# Editing a minibinder against the FDX-ACB domain of phenylalanine–tRNA ligase

The target is the FDX-ACB domain of the phenylalanine–tRNA ligase beta subunit from Rickettsia typhi.

Target sequence: SDFQANFRDYSFIVNQDHRVGEIISYINNFNKNLVKSVMLFDIYSGDKLPEGKKSISIKIELQADDRTLSETDLNAFSQDLVESISQKFQGTLR

Starting binder sequence: GAKKFESPEELMEYLDENPDFMEAVLEEFGMTPEEFRKFFEENGEIAFLVLARYLERLIAEAEAN

Here is the predicted structure of the unmutated complex.
Amino acid sequence: SDFQANFRDYSFIVNQDHRVGEIISYINNFNKNLVKSVMLFDIYSGDKLPEGKKSISIKIELQADDRTLSETDLNAFSQDLVESISQKFQGTLR
Amino acid sequence: GAKKFESPEELMEYLDENPDFMEAVLEEFGMTPEEFRKFFEENGEIAFLVLARYLERLIAEAEAN
């Protein structure tokens, strides 16, 4: 793509029984037109979280094929992602 | 004492010597052995830190039982 890529970091709290690979795969397929890569950079399941929960931290590369994404586009993506993770994995943004 | 990995080589040697843990890691990340090796090689220090933290916890859980 000739258009600028944007990167956004997210941390989600999910139930420990959800596999990290499943979550990453889901996000890669959530919006194939915009999501170009997903990088896991942290997994945490220490005492600061409720029992049975873990936190995953990811960096998502966002890029459109036909335009540079605006701040409005990026915020809409974030809202859609957070809602989708909530519905699919009962996950919450940290 | 709690296991602590101090290098990528130590972590990979541990996994090579402990196939049940290797299987658990591959299953958690949804990777084949070949994909895992590539992930590890391409992501350097970040891959080591994430995997070391995860594996250290997995070992601690196994030892507590």

All structures and outcomes described here are computed rather than measured.

## Gly1→Met + Phe21→Lys + Glu28→Asp + Leu49→Arg

What follows from enlarging the binder's first residue, shortening an acid and adding positive charges to helices 2 and 4?

Result: The design ranks lower than the start, which remains the running best. Neither can be placed reliably on the target, so contacts cannot explain the difference.

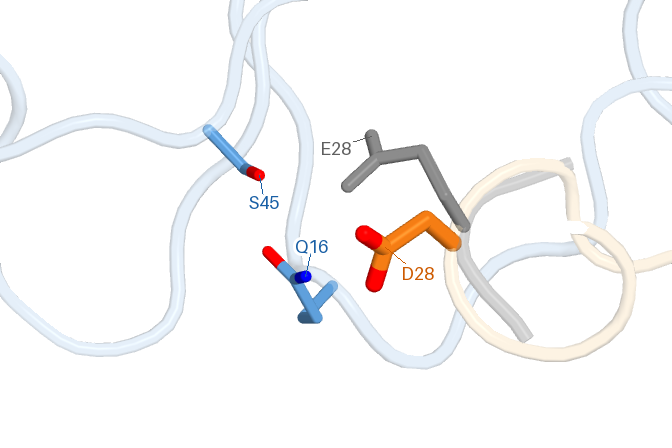
Glu28→Asp near target Gln16 and Ser45, with the old binder laid onto the new pose, the old side chain gray, the new one orange and target residues blue. The close-ups each come from a single predicted structure, whose polar contacts are dashed; the text counts only contacts that most of the models share.

## Gly30→Glu

How does an acid fare in place of a flexible loop glycine?

Result: The edit is predicted to be neutral and is not kept. Unlike the start, this design has a defined pose, in which binder Glu30 rests against target Arg19, Gly21 and Glu22 and hydrogen-bonds to the backbone of Glu22. Repulsion between the neighboring acids may offset those contacts.

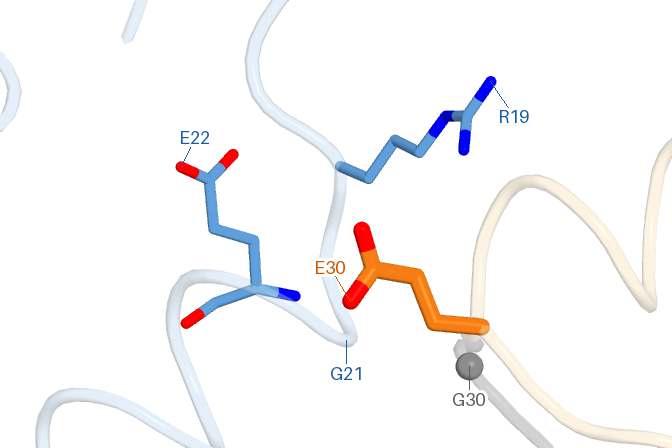
Gly30→Glu beside target Arg19, Gly21 and Glu22.

## Glu28→Asp + Phe29→Ile + Tyr54→Arg + Arg57→Tyr

What if side chains in binder helix 2 shrink while tyrosine and arginine trade places in helix 4?

Result: These edits are expected to hurt, and the start stays the running best. Neither design has a dependable pose from which to read a cause.

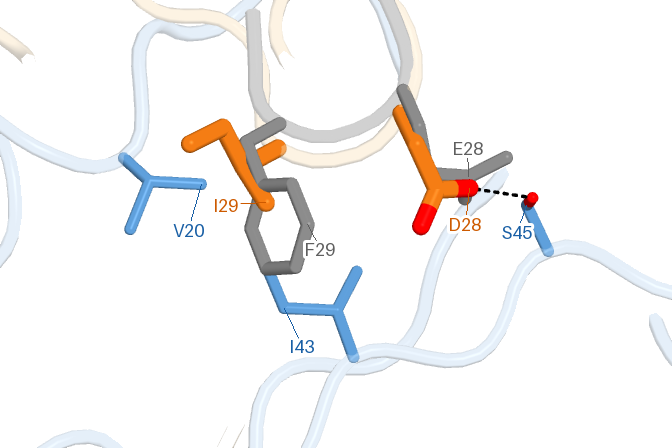
Glu28→Asp + Phe29→Ile near target Val20, Ile43 and Ser45, with the old binder laid onto the new pose.

## Glu27→Asp + Phe39→Tyr

What comes of a shorter acid in helix 2 and an added hydroxyl in helix 3?

Result: The pair is predicted to be helpful, and this design becomes the running best. The binder now takes a defined position, with its Asp27 forming a salt bridge to Arg19 in a target loop and its Tyr39 grazing Leu40 on a target strand. The charge pairing may help orient the binder, but neither edit can be credited alone.

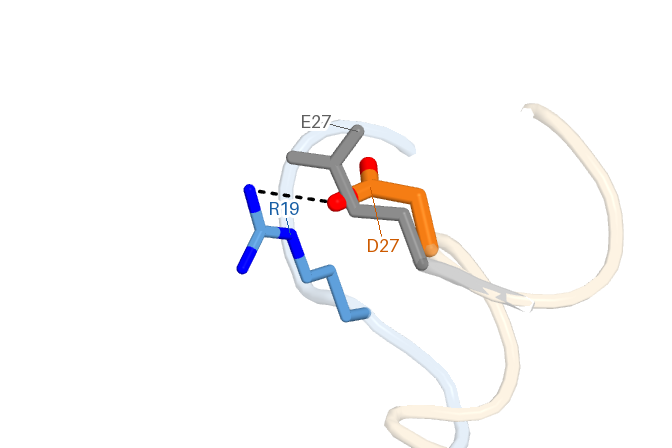
Glu27→Asp beside target Arg19.

## Glu28→Gly

What happens when this helix 2 residue loses its side chain?

Result: The edit is computed to be unfavorable and is dropped. In the running best, the backbone of binder Glu28 hydrogen-bonds to the backbone of target Val20 and Gly21, at the start of a helix. Its side chain also hydrogen-bonds to the Val20 backbone, lies against that residue and forms a salt bridge with target Lys54. With glycine, no reliable pose remains, probably because this side-chain anchor is gone.

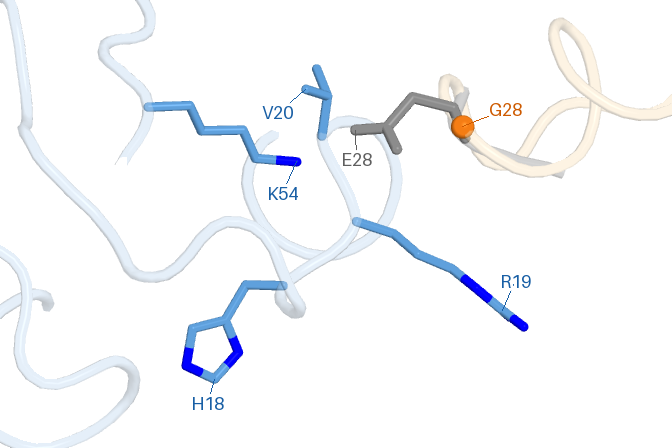
Glu28→Gly laid onto the earlier design's pose, with target His18, Arg19, Val20 and Lys54.

## Glu28→Asp

How does the same charge fare on a shorter side chain?

Result: This design ranks far lower, leaving the running best unchanged. Its placement on the target becomes uncertain. Aspartate is one methylene shorter than glutamate and may be unable to reach both the target's Val20 backbone and Lys54.

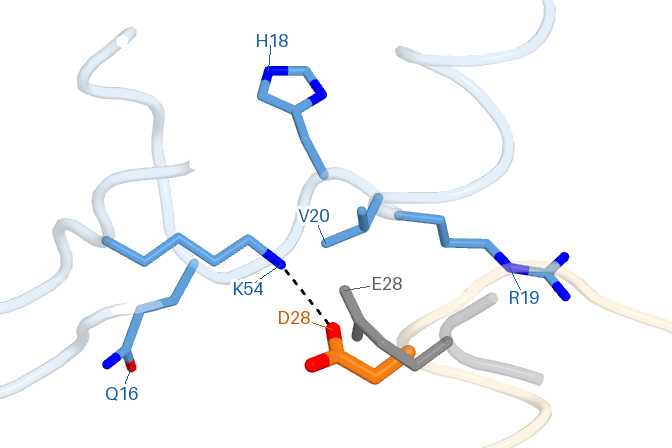
Glu28→Asp among target Gln16, His18, Arg19, Val20 and Lys54.

## Asp27→Gln

What does an uncharged amide do at the neighboring helix 2 position?

Result: The edit is predicted to be harmless, but brings no gain and is not kept. The salt bridge from binder Asp27 to target Arg19 gives way to a glancing contact from glutamine. This suggests that negative charge is dispensable here.

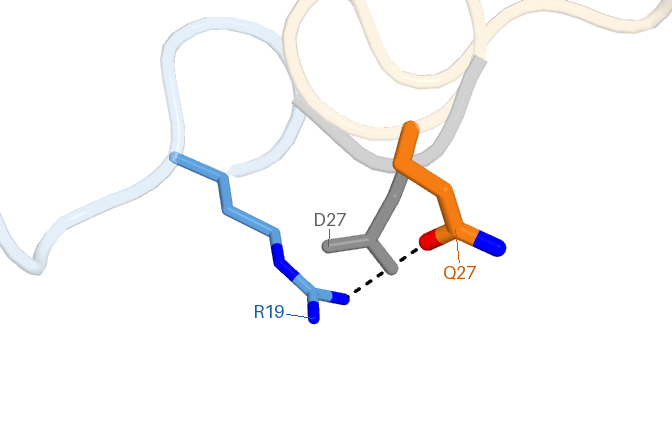
Asp27→Gln beside target Arg19.

## Glu28→Gln

What if binder position 28 keeps its length but loses its charge?

Result: Glutamine is expected to hurt, so Glu28 stays. The design has no settled pose. An amide can still hydrogen-bond, but cannot form the salt bridge to target Lys54. Taken with the aspartate design, this suggests that both charge and reach matter.

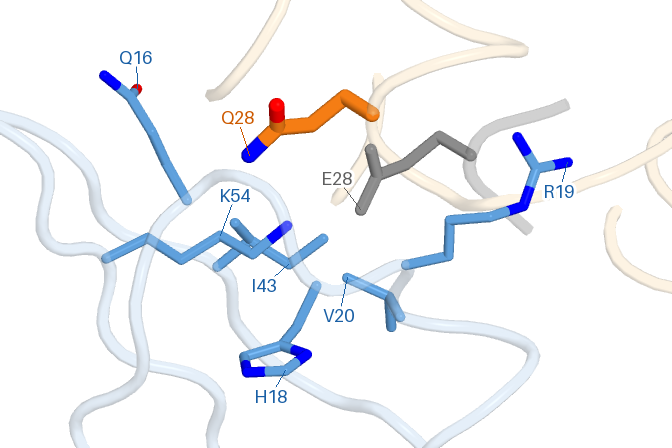
Glu28→Gln with target residues including Arg19, Val20 and Lys54.

## Ala47→Leu

How does a larger hydrophobic side chain fare in helix 4?

Result: Leucine is predicted to be beneficial and joins the running best. Neither residue makes a consistent contact with the target, so the interface does not explain the gain. Better packing within the binder is one possibility.

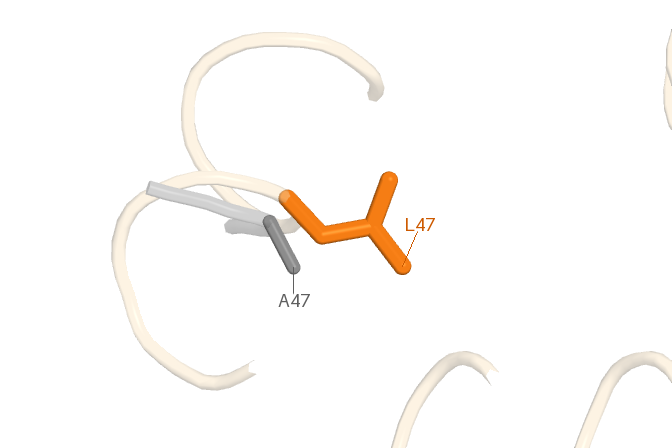
Ala47→Leu, with no target residue close enough to be drawn.

## Val50→Lys + Arg57→Phe

What if helix 4 gains a positive charge at one site and trades another for a ring?

Result: The pair is computed to be strongly unfavorable and is discarded. In the running best, binder Val50 nestles against the target strand from Leu40 through Phe41 and Asp42 to Ile43, while binder Arg57 skims target Ile43, Tyr44 and Ser45. The edited binder has no reliable placement. Lysine may suit that largely hydrophobic strand poorly, though this design does not separate the edits.

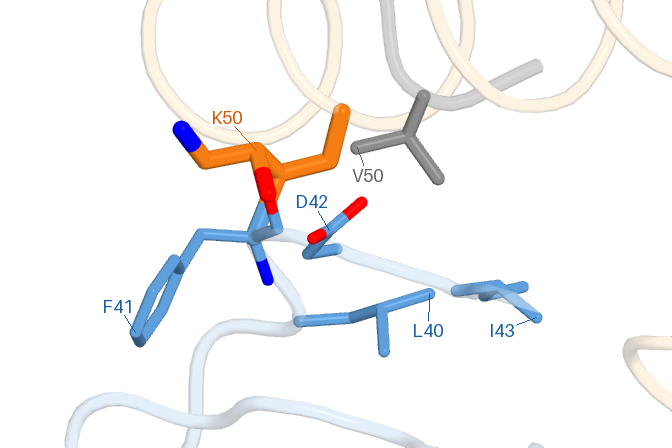
Val50→Lys beside target Leu40, Phe41, Asp42 and Ile43.

## Glu28→Asp + Phe29→Trp + Tyr39→Glu + Val50→Ala

What follows from resizing side chains in helices 2 and 4 and adding an acid to helix 3?

Result: The design ranks far lower and is set aside. Its pose is uncertain, whereas the running best has binder Phe29 against target Leu40, binder Tyr39 lightly touching it and binder Val50 on the same strand. Glu28→Asp alone is already predicted to be very harmful, so the other edits cannot be judged.

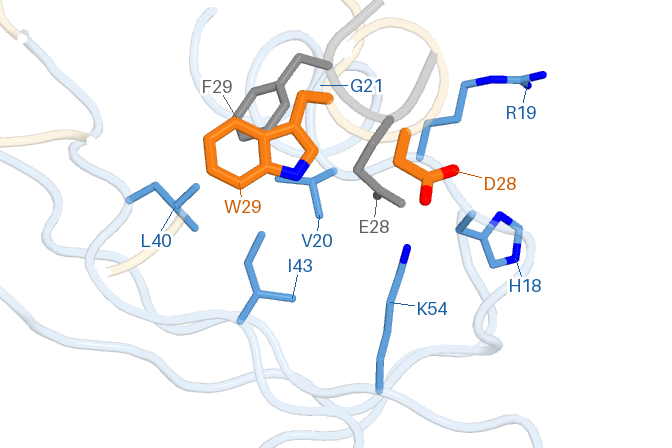
Glu28→Asp + Phe29→Trp laid onto the earlier design's pose, with target residues including Val20, Leu40 and Lys54.

## Phe29→Asn

How does a small polar residue fare in place of this helix 2 ring?

Result: Asparagine is predicted to be highly deleterious, and phenylalanine stays. Binder Phe29 makes a hydrophobic contact with target Leu40, and after the edit no dependable pose is found. A small amide probably cannot cover that nonpolar surface as the ring does.

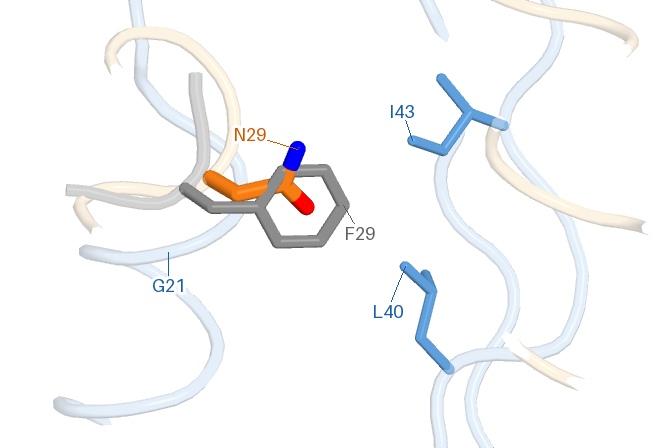
Phe29→Asn laid onto the earlier design's pose, with target Gly21, Leu40 and Ile43.

## Glu28→Arg + Tyr54→Phe

What comes of reversing a charge in helix 2 and removing a hydroxyl in helix 4?

Result: These edits are expected to hurt greatly, and neither is kept. The binder loses its defined pose, in which its Glu28 pairs with target Lys54 and its Tyr54 leans on target Ile43. Arginine would plausibly repel that lysine, although the lost hydroxyl may also contribute.

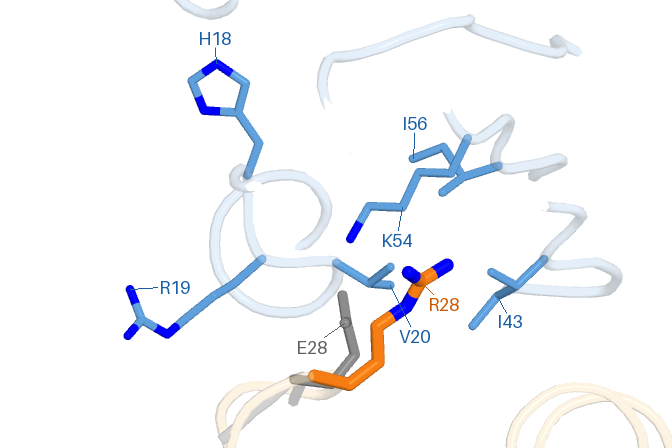
Glu28→Arg laid onto the earlier design's pose, with target residues including Arg19, Val20 and Lys54.

## Arg57→Phe

What does this helix 4 edit do by itself?

Result: It is computed to be favorable and enters the running best. Where binder Arg57 only brushes target Ile43, Tyr44 and Ser45, the ring sits against Ser45, and that closer fit may explain the gain. This also points to Val50→Lys as the likely problem in the earlier pair.

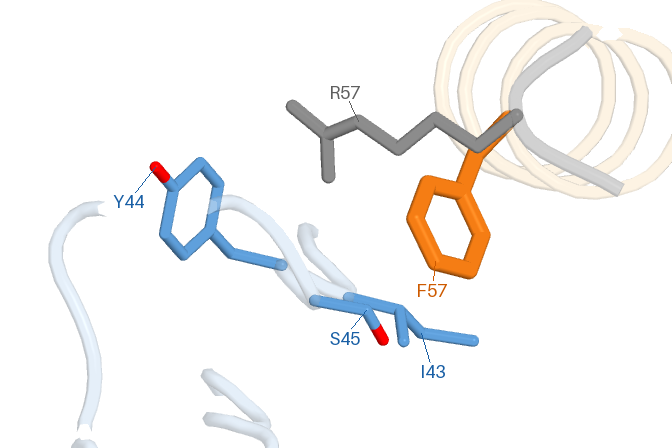
Arg57→Phe beside target Ile43, Tyr44 and Ser45.

## Met12→Ile + Met31→Gly + Ile46→Val + Val50→Thr

What if methionines in helix 1 and a loop are replaced while helix 4 becomes less hydrophobic?

Result: The combination is predicted to be very harmful and is dropped. In the running best, binder Ile46 lies against target Met39 and Phe41, and binder Val50 covers target residues 40 to 43. Neither binder methionine contacts the target steadily. The new design cannot be placed reliably, perhaps because valine and threonine cover the strand less well, or because the binder's fold is disturbed.

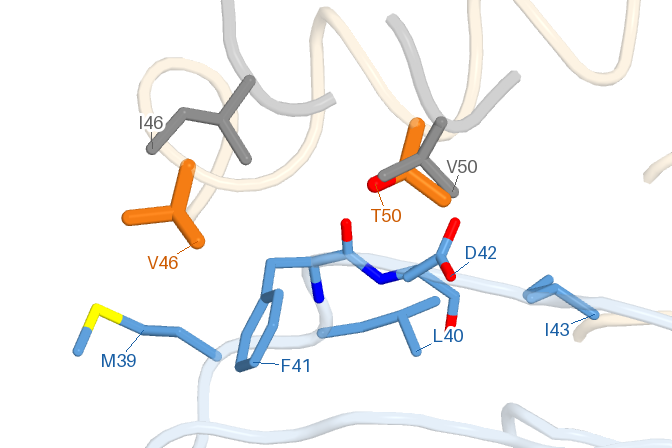
Val50→Thr + Ile46→Val beside target Met39, Leu40, Phe41, Asp42 and Ile43.

## Asp27→Trp + Gly30→Glu + Asn43→Gln + Phe57→Arg

How do a large ring in helix 2, a loop acid, a longer amide in helix 3 and a restored arginine fare together?

Result: The design ranks higher and becomes the running best. Binder Trp27 gives up aspartate's salt bridge and instead lies against target Asp17 and Arg19. Binder Glu30, where glycine had no lasting contact, forms a salt bridge with Arg19 and touches target Glu22 despite their like charges. Binder position 43 still lacks a steady contact, and binder Arg57 meets target Ser45 as phenylalanine did. Combining a ring and an acid around target Arg19 may explain the gain, but no edit is isolated.

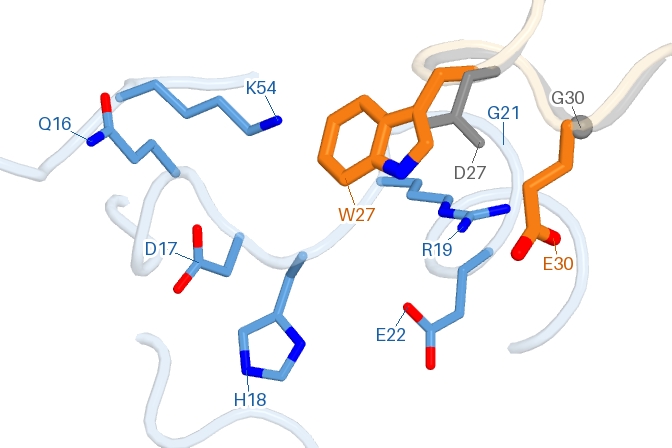
Asp27→Trp + Gly30→Glu with target residues including Asp17, Arg19 and Glu22.

## Phe21→Lys + Trp27→Glu + Glu30→Gly + Leu47→Tyr

What if charges replace rings in helix 2, the loop regains glycine and helix 4 gains a tyrosine?

Result: This design ranks far lower and is not kept. Binder Glu27 forms a salt bridge with target Arg19 but lacks tryptophan's contact with target Asp17, and binder Gly30 merely grazes target Gly21. Binder Phe29 gains contacts with target Val20 and Ile43, while binder Tyr54 loses Ile43. Binder positions 21 and 47 have no steady target contact before or after, so the cost may lie in the shifted interface, the binder's own packing or both.

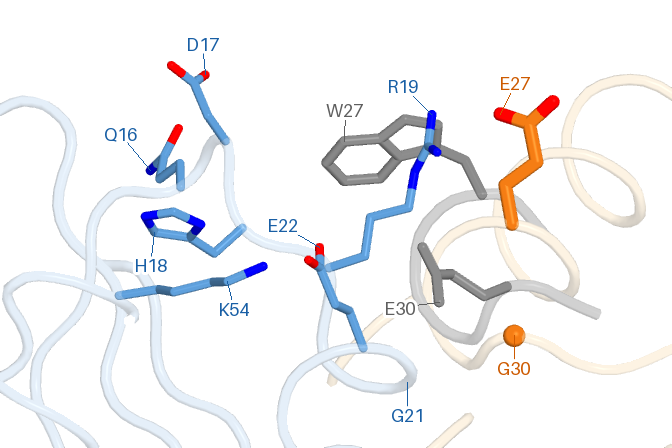
Glu30→Gly + Trp27→Glu with target residues including Asp17, Arg19, Gly21 and Glu22.

## Glu27→Trp + Gly30→Glu + Phe39→Tyr + Asn43→Gln + Ala47→Leu

These net edits give the overall best design, which ranks far higher than the start and has a confidently predicted interface.

Final binder sequence: GAKKFESPEELMEYLDENPDFMEAVLWEFEMTPEEFRKYFEEQGEILFLVLARYLERLIAEAEAN

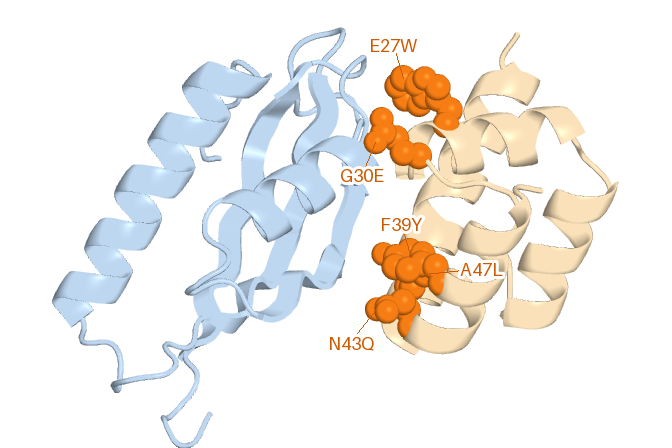
The whole final complex, with the target pale blue, the binder pale orange and side chains that differ from the start as orange spheres.

## What this target wants from a binder

The predictions favor glutamate at binder position 28, where it reaches both the target's Val20 backbone and Lys54. Along the target strand from Met39 to Ile43, they favor hydrophobic cover from binder Phe29, Ile46, Val50 and Tyr54, although only Phe29 is tested alone. Binder Arg53, never edited, adds a modelled salt bridge to target Asp42.

Around target Arg19, the favored combination is a large ring at binder position 27 and an acid at 30. At binder position 57, either phenylalanine or arginine can meet target Ser45, and leucine is preferred to alanine at binder position 47 without any steady target contact.

The predictions argue against shortening, neutralizing or reversing the acid at binder position 28 and against a small polar residue at 29. Less directly, they also disfavor smaller or more polar side chains at 46 and 50.